# Reading a greasy strand: a nanobody against a YbaK-type domain

The residue to know at this site is an isoleucine, the middle one of an Ile-Ile-Leu run along a strand of the target. Three side chains of the starting binder rest on it. The target is the YbaK/aminoacyl-tRNA synthetase-associated domain-containing protein from Aliarcobacter cryaerophilus, and the sequence shown may be only one domain of it. The binder is a nanobody.

Target sequence: MCKFNKIKHKNVITCTEAVIERKISLKQELKTLLLDVNSRIIAVHIRGSDRLKIRNIKKIFKTKNIFFVEKEFLNYVNLDKGRINPWNINFCQYNLICLNIFNNKFMATNNGKFDEGIIFKTDELLKIENIILGKFGENK

Starting binder sequence: QVQLQESGGGLVQAGGSLRLSCAVSGITVSDANMYWYRQAPGKQRELVAIILSSGQTIYADSAKGRFTISRDNTKNTVYLQMDNLKPEDTAVYYCNAQRGITFYWGQGTQVTVSS

Backbone model:
């Protein structure tokens, strides 16, 4: 599981803070967002430089009932904003991965902690379960 | 309705080549993301290669430089050309199509690479 390069740093919650502390670009920071889609919890993985392209998620799931998960849910699964990564969310039914992530050979994200990040080969994302590839992020 | 049928597996000596085919009916291959997975005995199923609806390809590290995914839209068929095969490539190979949130699987074809 932990075959990635680890980076120790100050506490980070946002992608902007991550860029500073991990000395990477926003395009290399992986942002993992949890959504409630018709009472199903899904993850959407996009670049830190991008906004979520919610329209395409509505199209795929054929619903308008899409919400960010609430803080209470994060507490229930023992997670917080800034500590969500692709490997600590096994409860998600789908992992939506934005195609433009694969323009990078390596990505960085948190290691489930506020003060530790990881750098990983982007292809490691292809090993997680229930992947849906698509255009889920767009440039700000 | 949607069916994926793999063929082209078999026994081959190390260093040899095989071409797997996945004949698809019920959907158009250029409208889907098409995948090859493999599963060796006692191991988890792993991704090998992807050809996206756009034509862009993505390879797992184990396949890069040796395997090539392609498609023929007139035959509605996806291929996996496997060169320089190694004993560790021995597995059942599965074709998979993703259309939206729906996934369709073939039944698999056995590839056995002897030393």
């Amino acid at each position: 599981m932990c075959k990635f390069n680890k980076i120790k740093h100050k506490n980070v919650i946002t992608c902007t803070e991550a860029v500073i502390e991990r000395k990477i670009s926003l395009k290399q920071e992986l942002k993992t967002l949890l959504l409630d889609v018709n009472s199903r919890i899904i993850a959407v993985h996009i670049r830190g430089s991008d906004r979520l392209k919610i329209r395409n998620i509505k199209k795929i799931f054929k619903t308008k009932n899409i919400f960010f998960v609430e803080k209470e849910f994060l507490n229930y699964v023992n997670l917080d904003k800034g500590r969500i990564n692709p490997w600590n969310i096994n409860f998600c039914q789908y992992n939506l991965i934005c195609l433009n992530i694969f323009n990078n050979k390596f990505m960085a994200t948190n290691n489930g902690k506020f003060d530790e990040g990881i750098i990983f080969k982007t292809d490691e994302l292809l090993k997680i379960e229930n992947i849906i590839l698509g255009k889920f992020g767009e440039n700000k | 309705q949607v069916q994926l049928q793999e063929s082209g597996g078999g026994l081959v000596q190390a260093g040899g080549s095989l071409r797997l085919s996945c004949a698809v009916s019920g959907i158009t291959v250029s409208d889907a993301n098409m995948y090859w997975y493999r599963q060796a005995p006692g191991k988890q199923r792993e991704l090998v290669a992807i050809i996206l609806s756009s034509g862009q390809t993505i390879y797992a590290d184990s396949a890069k430089g040796r395997f090539t995914i392609s498609r023929d839209n007139t035959k509605n068929t996806v291929y996996l050309q496997m060169d320089n095969l190694k004993p560790e490539d021995t597995a059942v190979y599965y074709c998979n199509a993703q259309r939206g949130i729906t996934f369709y699987w073939g039944q698999g074809t056995q590839v056995t690479v002897s030393s």

All structures and outcomes here are computed, not measured, and whether any of these designs really binds is unknown. Numbering is sequential along each chain, not a standard antibody scheme.

That isoleucine is I132 of the target, between I131 and L133. In the starting model, the binder's CDR3 covers it with Q98, I101 and F103, and I101 also reaches the target's I60, F61 and Y94. CDR2 supplies I50, resting on target L133, and L52, resting on target L99. Binder N33, in CDR1, hydrogen-bonds to the backbone of L133, and framework L47 sits against L126. Charge matters at the edge: binder K64 forms a salt bridge with target D123, while binder D61 pairs with K121 but also lies near D123, a like charge.

Each mutant below is compared with the baseline, the best design so far.

1. The first mutant carries two CDR3 substitutions, Q98M and I101M. Taken alone, it may well bind the target less tightly than the baseline, so the baseline stays. Before the change, Q98 packs on target I132, and I101 on I60, F61, Y94 and I132. Neither methionine settles into a placement the model trusts. Methionine is also nonpolar, so lost greasiness is an unlikely cause at 101, and the pair can't be separated here.

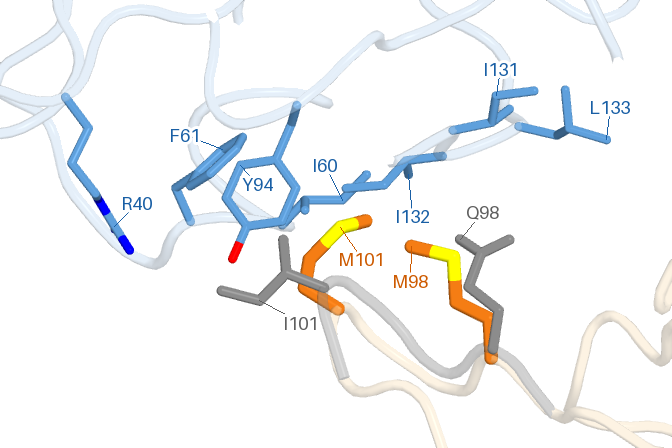
Q98M and I101M in orange over the old side chains in gray, laid onto the earlier design's pose, with target residues including I60, F61, Y94 and I132 in blue. Here and below, any dashes link polar atoms that lie close in one sampled model; the text follows the consensus of the predictions, so the two can differ.

2. The next substitution is I101W, at the same CDR3 position. This variant of the binder is predicted to be weaker than the baseline, which is kept. I101 touches four target residues, I60, F61, Y94 and I132, and the tryptophan has no reliably modelled position among them. A likely reason is size: the indole is much bulkier than the side chain it replaces.

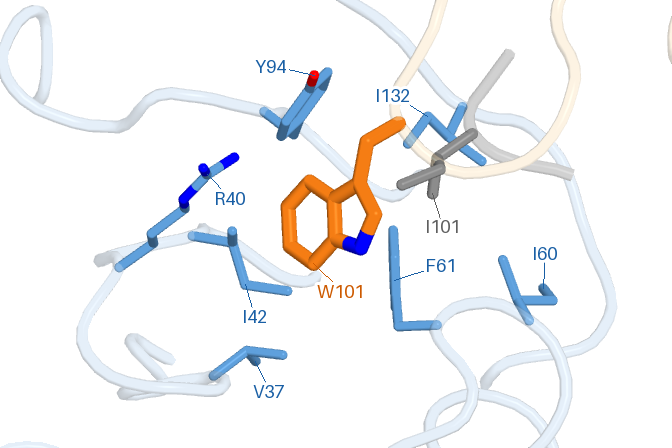
I101W beside target residues I60, F61, Y94 and I132.

3. F103K swaps an aromatic for a charged side chain near the end of CDR3. Predicted outcome: it leaves the complex with the target unchanged, and the baseline stands. F103 packs on target I132, whereas K103 makes a side-chain hydrogen bond to the backbone of I131. One kind of contact probably makes up for the other.

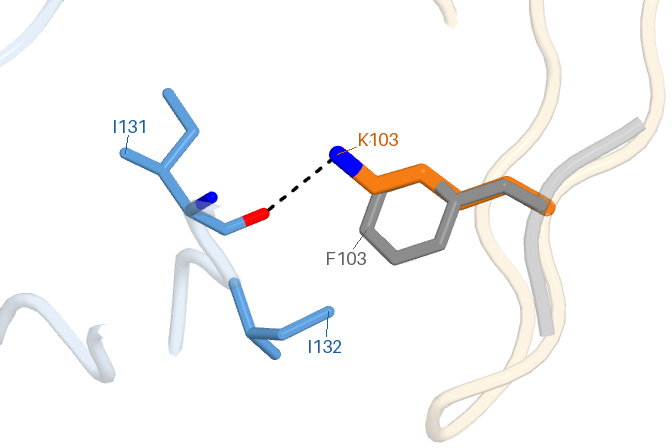
F103K beside target residues I131 and I132.

4. Here two CDR3 side chains shrink together, I101A and F103V. With both, binding is predicted to come out weaker than for the baseline, which doesn't change. I101 gives up its packing on I60, F61, Y94 and I132, and F103 its packing on I132, with no dependable contact modelled for either replacement. Less nonpolar surface is a plausible reason, though the two substitutions can't be told apart.

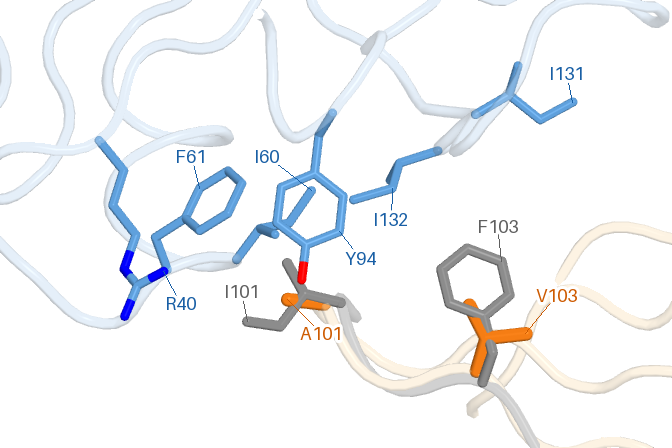
I101A and F103V beside target residues including I60, F61, Y94 and I132.

5. I58S puts a small polar side chain at the end of CDR2. Were the binder to take it on, the expected result would be a loss of binding, so the baseline is kept. I58 only grazes target F102 and L126, and S58 can't be placed with confidence. Serine's polarity probably suits these nonpolar neighbors poorly.

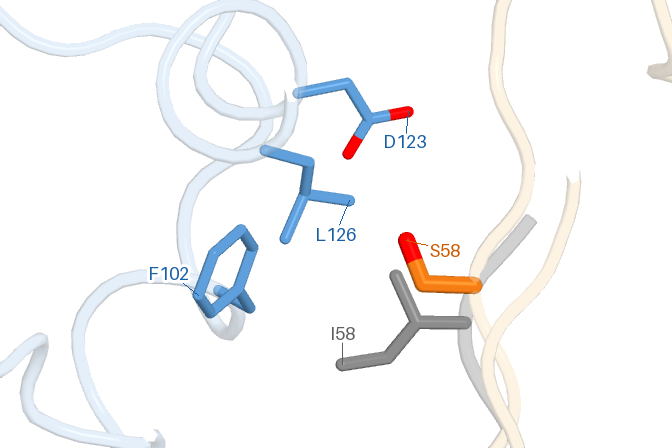
I58S beside target residues F102, D123 and L126.

6. Y59F, one position along in CDR2, removes a single hydroxyl. Taken alone, this mutant may well bind the target as tightly as the baseline, which remains in place. Tyrosine and phenylalanine alike make only slight contact with target D123. The hydroxyl seems to contribute little.

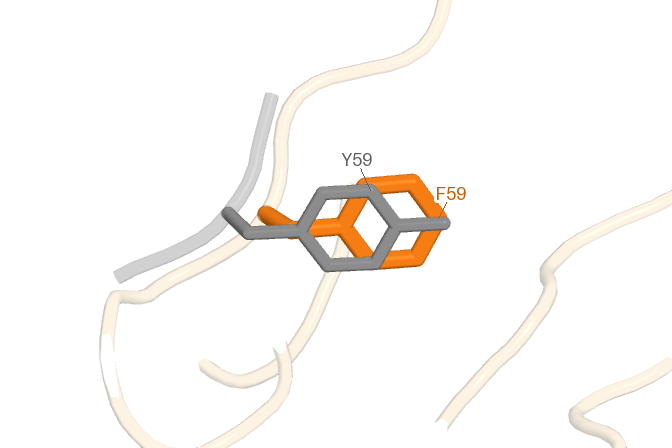
Y59F, with no target residue close enough to be drawn.

7. Two CDR2 substitutions come together, L52F and I58V. This variant is predicted to be a weaker binder than the baseline, which carries on. L52 packs on target L99, and I58 brushes F102 and L126; the model gives no trustworthy position for either new side chain. Both remain nonpolar, so polarity isn't the explanation, and this mutant alone can't say which change matters.

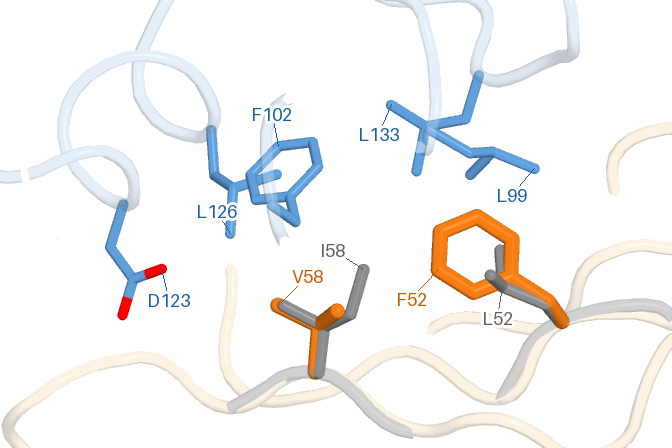
L52F and I58V laid onto the earlier design's pose, beside target residues including L99, F102 and L126.

8. L52F is now tested without a partner. Predicted outcome: it destabilizes the complex with the target, and the baseline holds. The leucine's packing on target L99 is replaced by a phenylalanine of uncertain placement. The larger ring probably fits less well here. This substitution alone is enough for a predicted loss, so the previous double mutant says little about I58V.

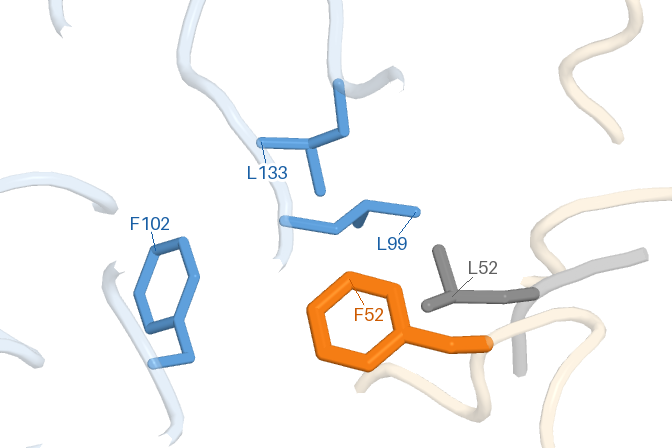
L52F beside target residues L99, F102 and L133.

9. Y35L, in CDR1, is joined by F103L, in CDR3. With both, binding is predicted to come out about equal to the baseline, which stays as it is. Y35 has a light touch on target L133 that L35 doesn't keep steadily. L103 still packs on I132, as F103 does, and Q98 gains a side-chain hydrogen bond to the backbone of L133. That gain may offset what is lost at 35.

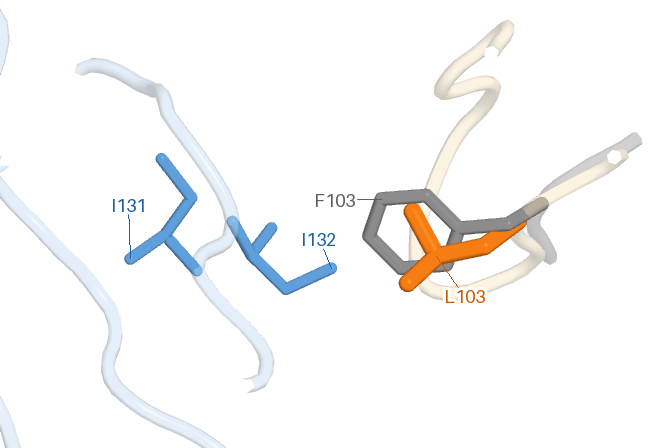
F103L beside target residues I131 and I132.

10. G100D adds a negative charge at the tip of CDR3. Were the binder to take it on, the expected result would be no change in binding, and the baseline isn't replaced. Glycine and aspartate both touch target I60 and I132 only lightly, while I58 gains packing on L126. Position 100 probably carries little of the interface.

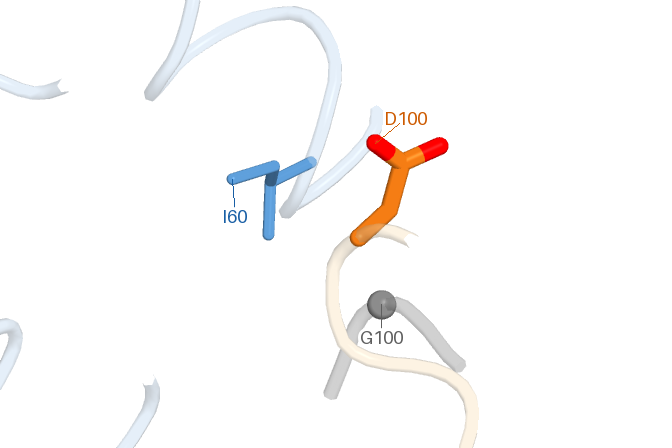
G100D beside target residue I60.

11. Q56D and I58L alter two CDR2 positions at once. Taken alone, this mutant may well bind the target more tightly than the baseline, and both substitutions are carried forward. Q56 has no steady contact, whereas D56 forms a salt bridge with target K135. I58 grazes F102 and L126, whereas L58 packs on L99, F102 and L133. Binder D61 also gains packing on D123, while I101 loses its packing on I132. Opposite charge and added nonpolar contact both offer plausible reasons, but their shares can't be separated.

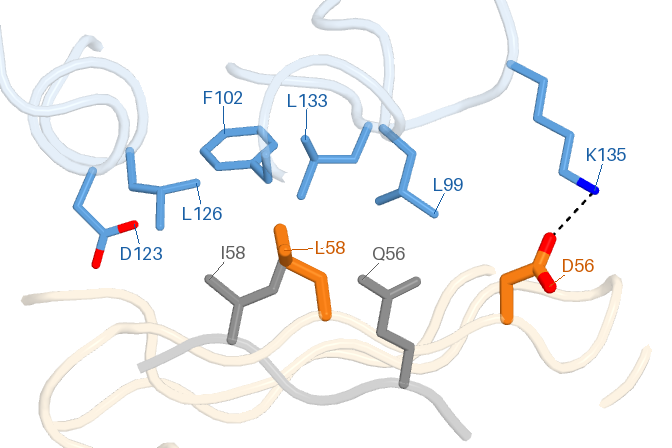
Q56D and I58L beside target residues including L99, F102, L133 and K135.

12. L52D and S54I go onto the new baseline, again in CDR2. This variant is predicted to be a far weaker binder, so the baseline is retained. L52 now packs on target L99 and L133, and S54 has no steady contact; neither replacement has a position that can be relied on. A charged aspartate facing two leucines is the likelier problem, although S54I isn't tested separately.

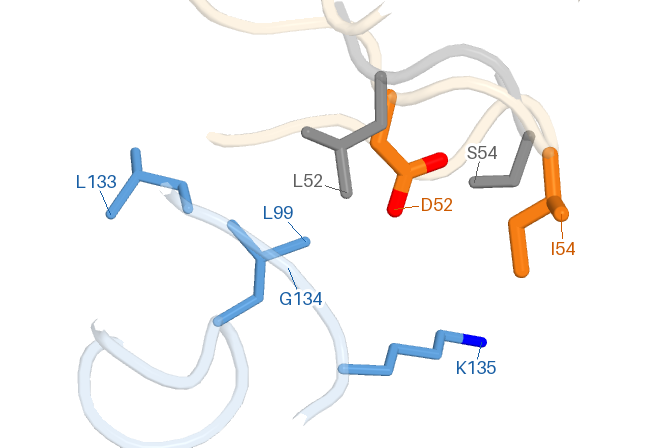
L52D and S54I beside target residues L99, L133, G134 and K135.

13. F103I returns to the end of CDR3. Predicted outcome: it strongly destabilizes the complex with the target, and the baseline remains. F103 packs on I132, but I103 only skims I131. Y35 gains packing on L133 and I101 on I132, yet I50 loses L133, L58 loses L99, and D56 loses its salt bridge with K135. These wider losses may account for the drop. Loss of the aromatic ring alone doesn't, since lysine kept predicted binding level here.

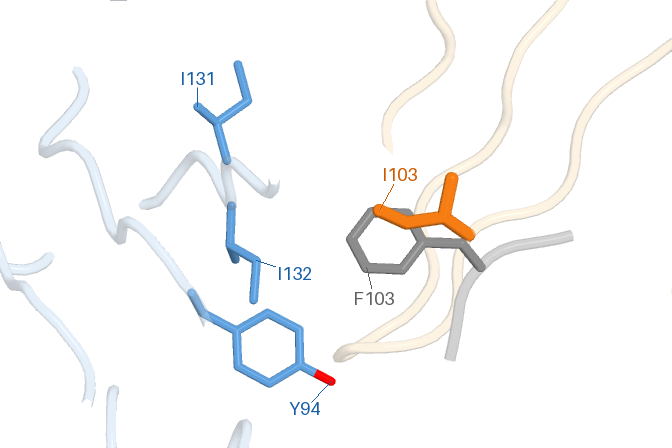
F103I beside target residues Y94, I131 and I132.

14. Y35H replaces a CDR1 tyrosine with a smaller, more polar ring. With it, binding is predicted to come out stronger than for the baseline, and histidine is carried forward. Y35 lightly touches target I131, I132 and L133, while H35 has no steady contact. The contacts don't explain the gain.

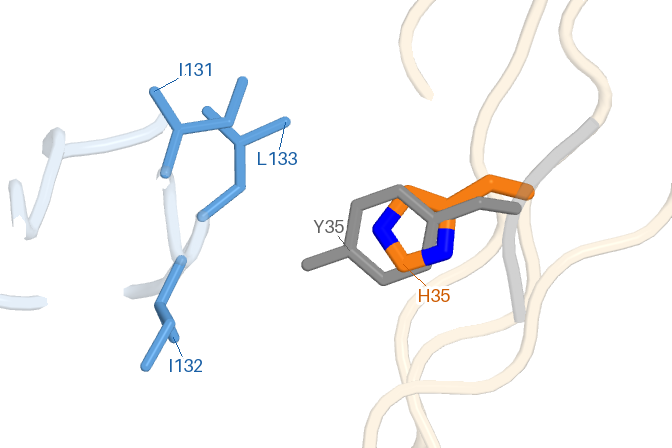
Y35H beside target residues I131, I132 and L133.

15. T28S trims one methyl group in CDR1. Were the binder to take it on, the expected result would be no change in binding, so the baseline is unaltered. Neither side chain has steady contact with the target, which fits the flat outcome.

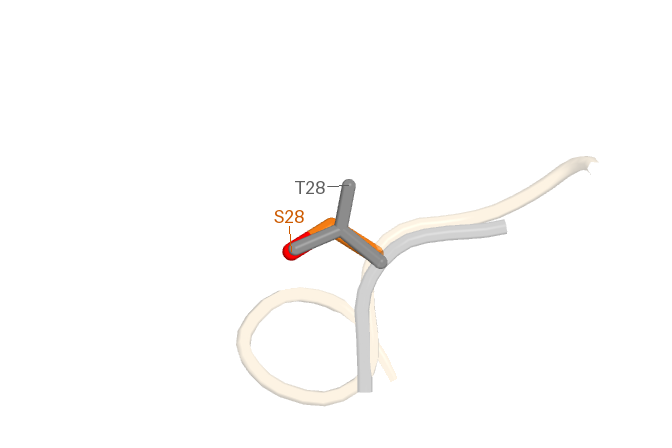
T28S, with no target residue close enough to be drawn.

16. S54Y and T57Y bring two tyrosines into CDR2. Taken alone, this mutant may well bind the target far less tightly than the baseline, which is kept. S54 scarcely meets K135, while Y54 packs on it; position 57 has no steady contact before or after. L52 gains packing on L99 as D56 loses it. These contacts don't account for so large a drop, nor do they show which tyrosine is responsible.

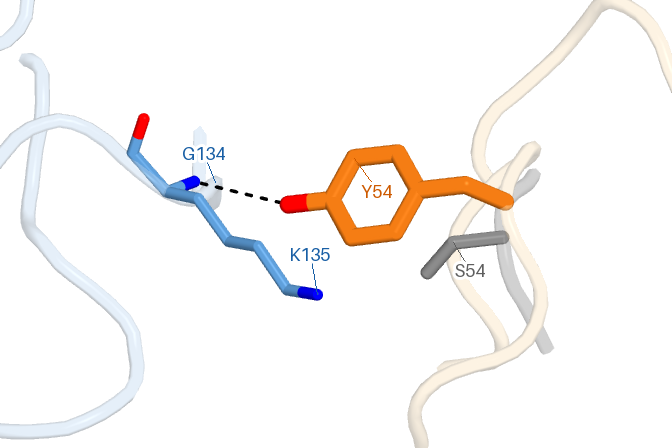
S54Y beside target residues G134 and K135.

17. T57I places a nonpolar side chain at that same CDR2 position. This variant is predicted to be a stronger binder than the baseline, and isoleucine is carried forward. T57 has no steady contact, while I57 lightly touches L99. L52 gains packing on L99, but D56 loses its packing there and Q98 its packing on I132. The added nonpolar surface near L99 may help.

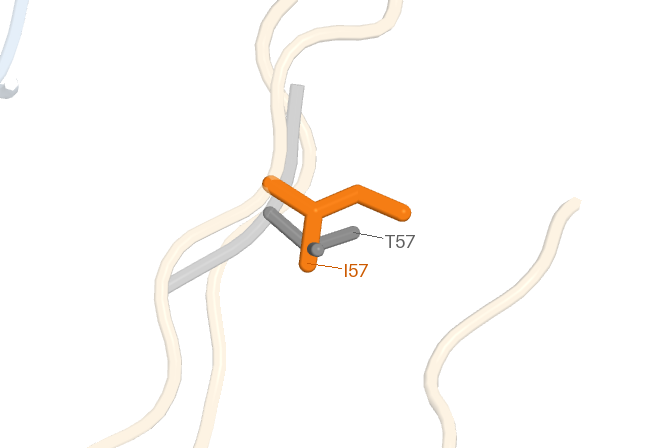
T57I, with no target residue close enough to be drawn.

18. Q98L and R99K are neighboring CDR3 substitutions. Predicted outcome: together they stabilize the complex with the target, and both join the design. Q98 only lightly meets I132, whereas L98 packs on it. Position 99 has no steady contact either way. I101 gains packing on I60 and a backbone hydrogen bond to Y94, and L47 gains a backbone-to-backbone hydrogen bond with L126. In exchange, N33 loses its hydrogen bond to L133, L52 its packing on L99, and D56 its salt bridge with K135. A nonpolar side chain probably suits I132 better than glutamine does, but R99K isn't isolated.

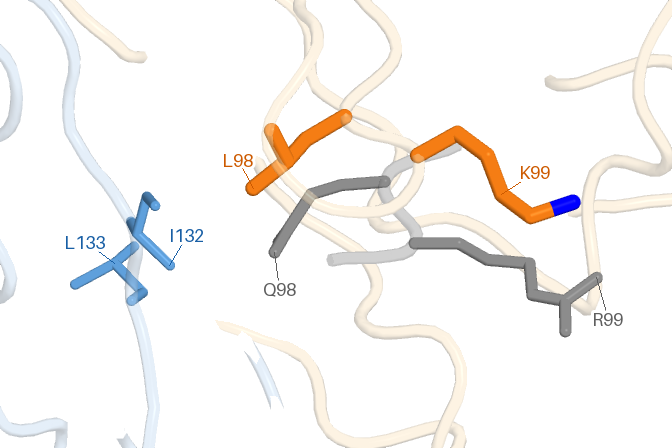
Q98L and R99K beside target residues I132 and L133.

The overall best is this last mutant, carrying Y35H, Q56D, T57I, I58L, Q98L and R99K. It is predicted to bind far more strongly than the starting design.

Final binder sequence: QVQLQESGGGLVQAGGSLRLSCAVSGITVSDANMHWYRQAPGKQRELVAIILSSGDILYADSAKGRFTISRDNTKNTVYLQMDNLKPEDTAVYYCNALKGITFYWGQGTQVTVSS

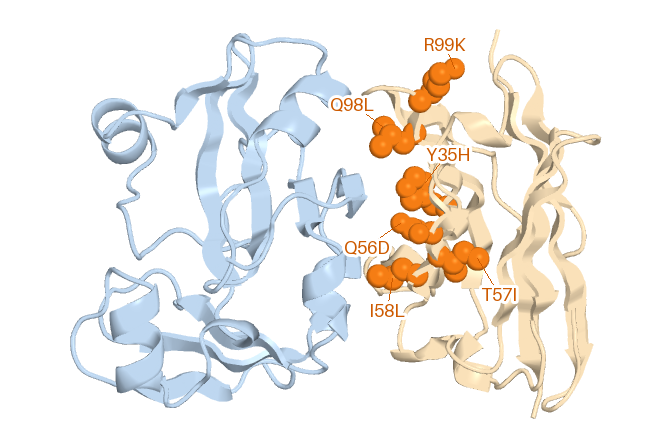
The whole final complex, target in pale blue and binder in pale orange, with side chains that differ from the start as orange spheres.

What does this target want? The predictions favor a nonpolar center. Binder I101 serves I60, F61 and Y94, and all three replacements lose ground, though only tryptophan is tested alone. Leucine at 98 looks suited to I132, with the doubt that it arrives alongside R99K. I50 and L47, never changed, sit on L133 and L126.

In CDR2, leucine at 58 rests on F102, but its benefit comes paired with Q56D; serine there is disfavored. Leucine is best kept at 52, where phenylalanine costs predicted binding and aspartate appears in a much weaker double mutant. Isoleucine at 57 is favored. Bulky side chains at 54 deserve caution, since both appear only in poor pairs.

Position 103 accepts lysine, and leucine when paired with Y35L, but isoleucine is strongly disfavored. Histidine at 35 is favored for reasons the contacts don't reveal.

At the edge, charge should complement charge. The final model pairs binder R45 with target E129, while D61 still sits near the like-charged D123 despite a backbone hydrogen bond to it. An acid at 56 can reach K135, but that salt bridge is absent from the final interface, so it is better treated as a possible bonus than as an anchor.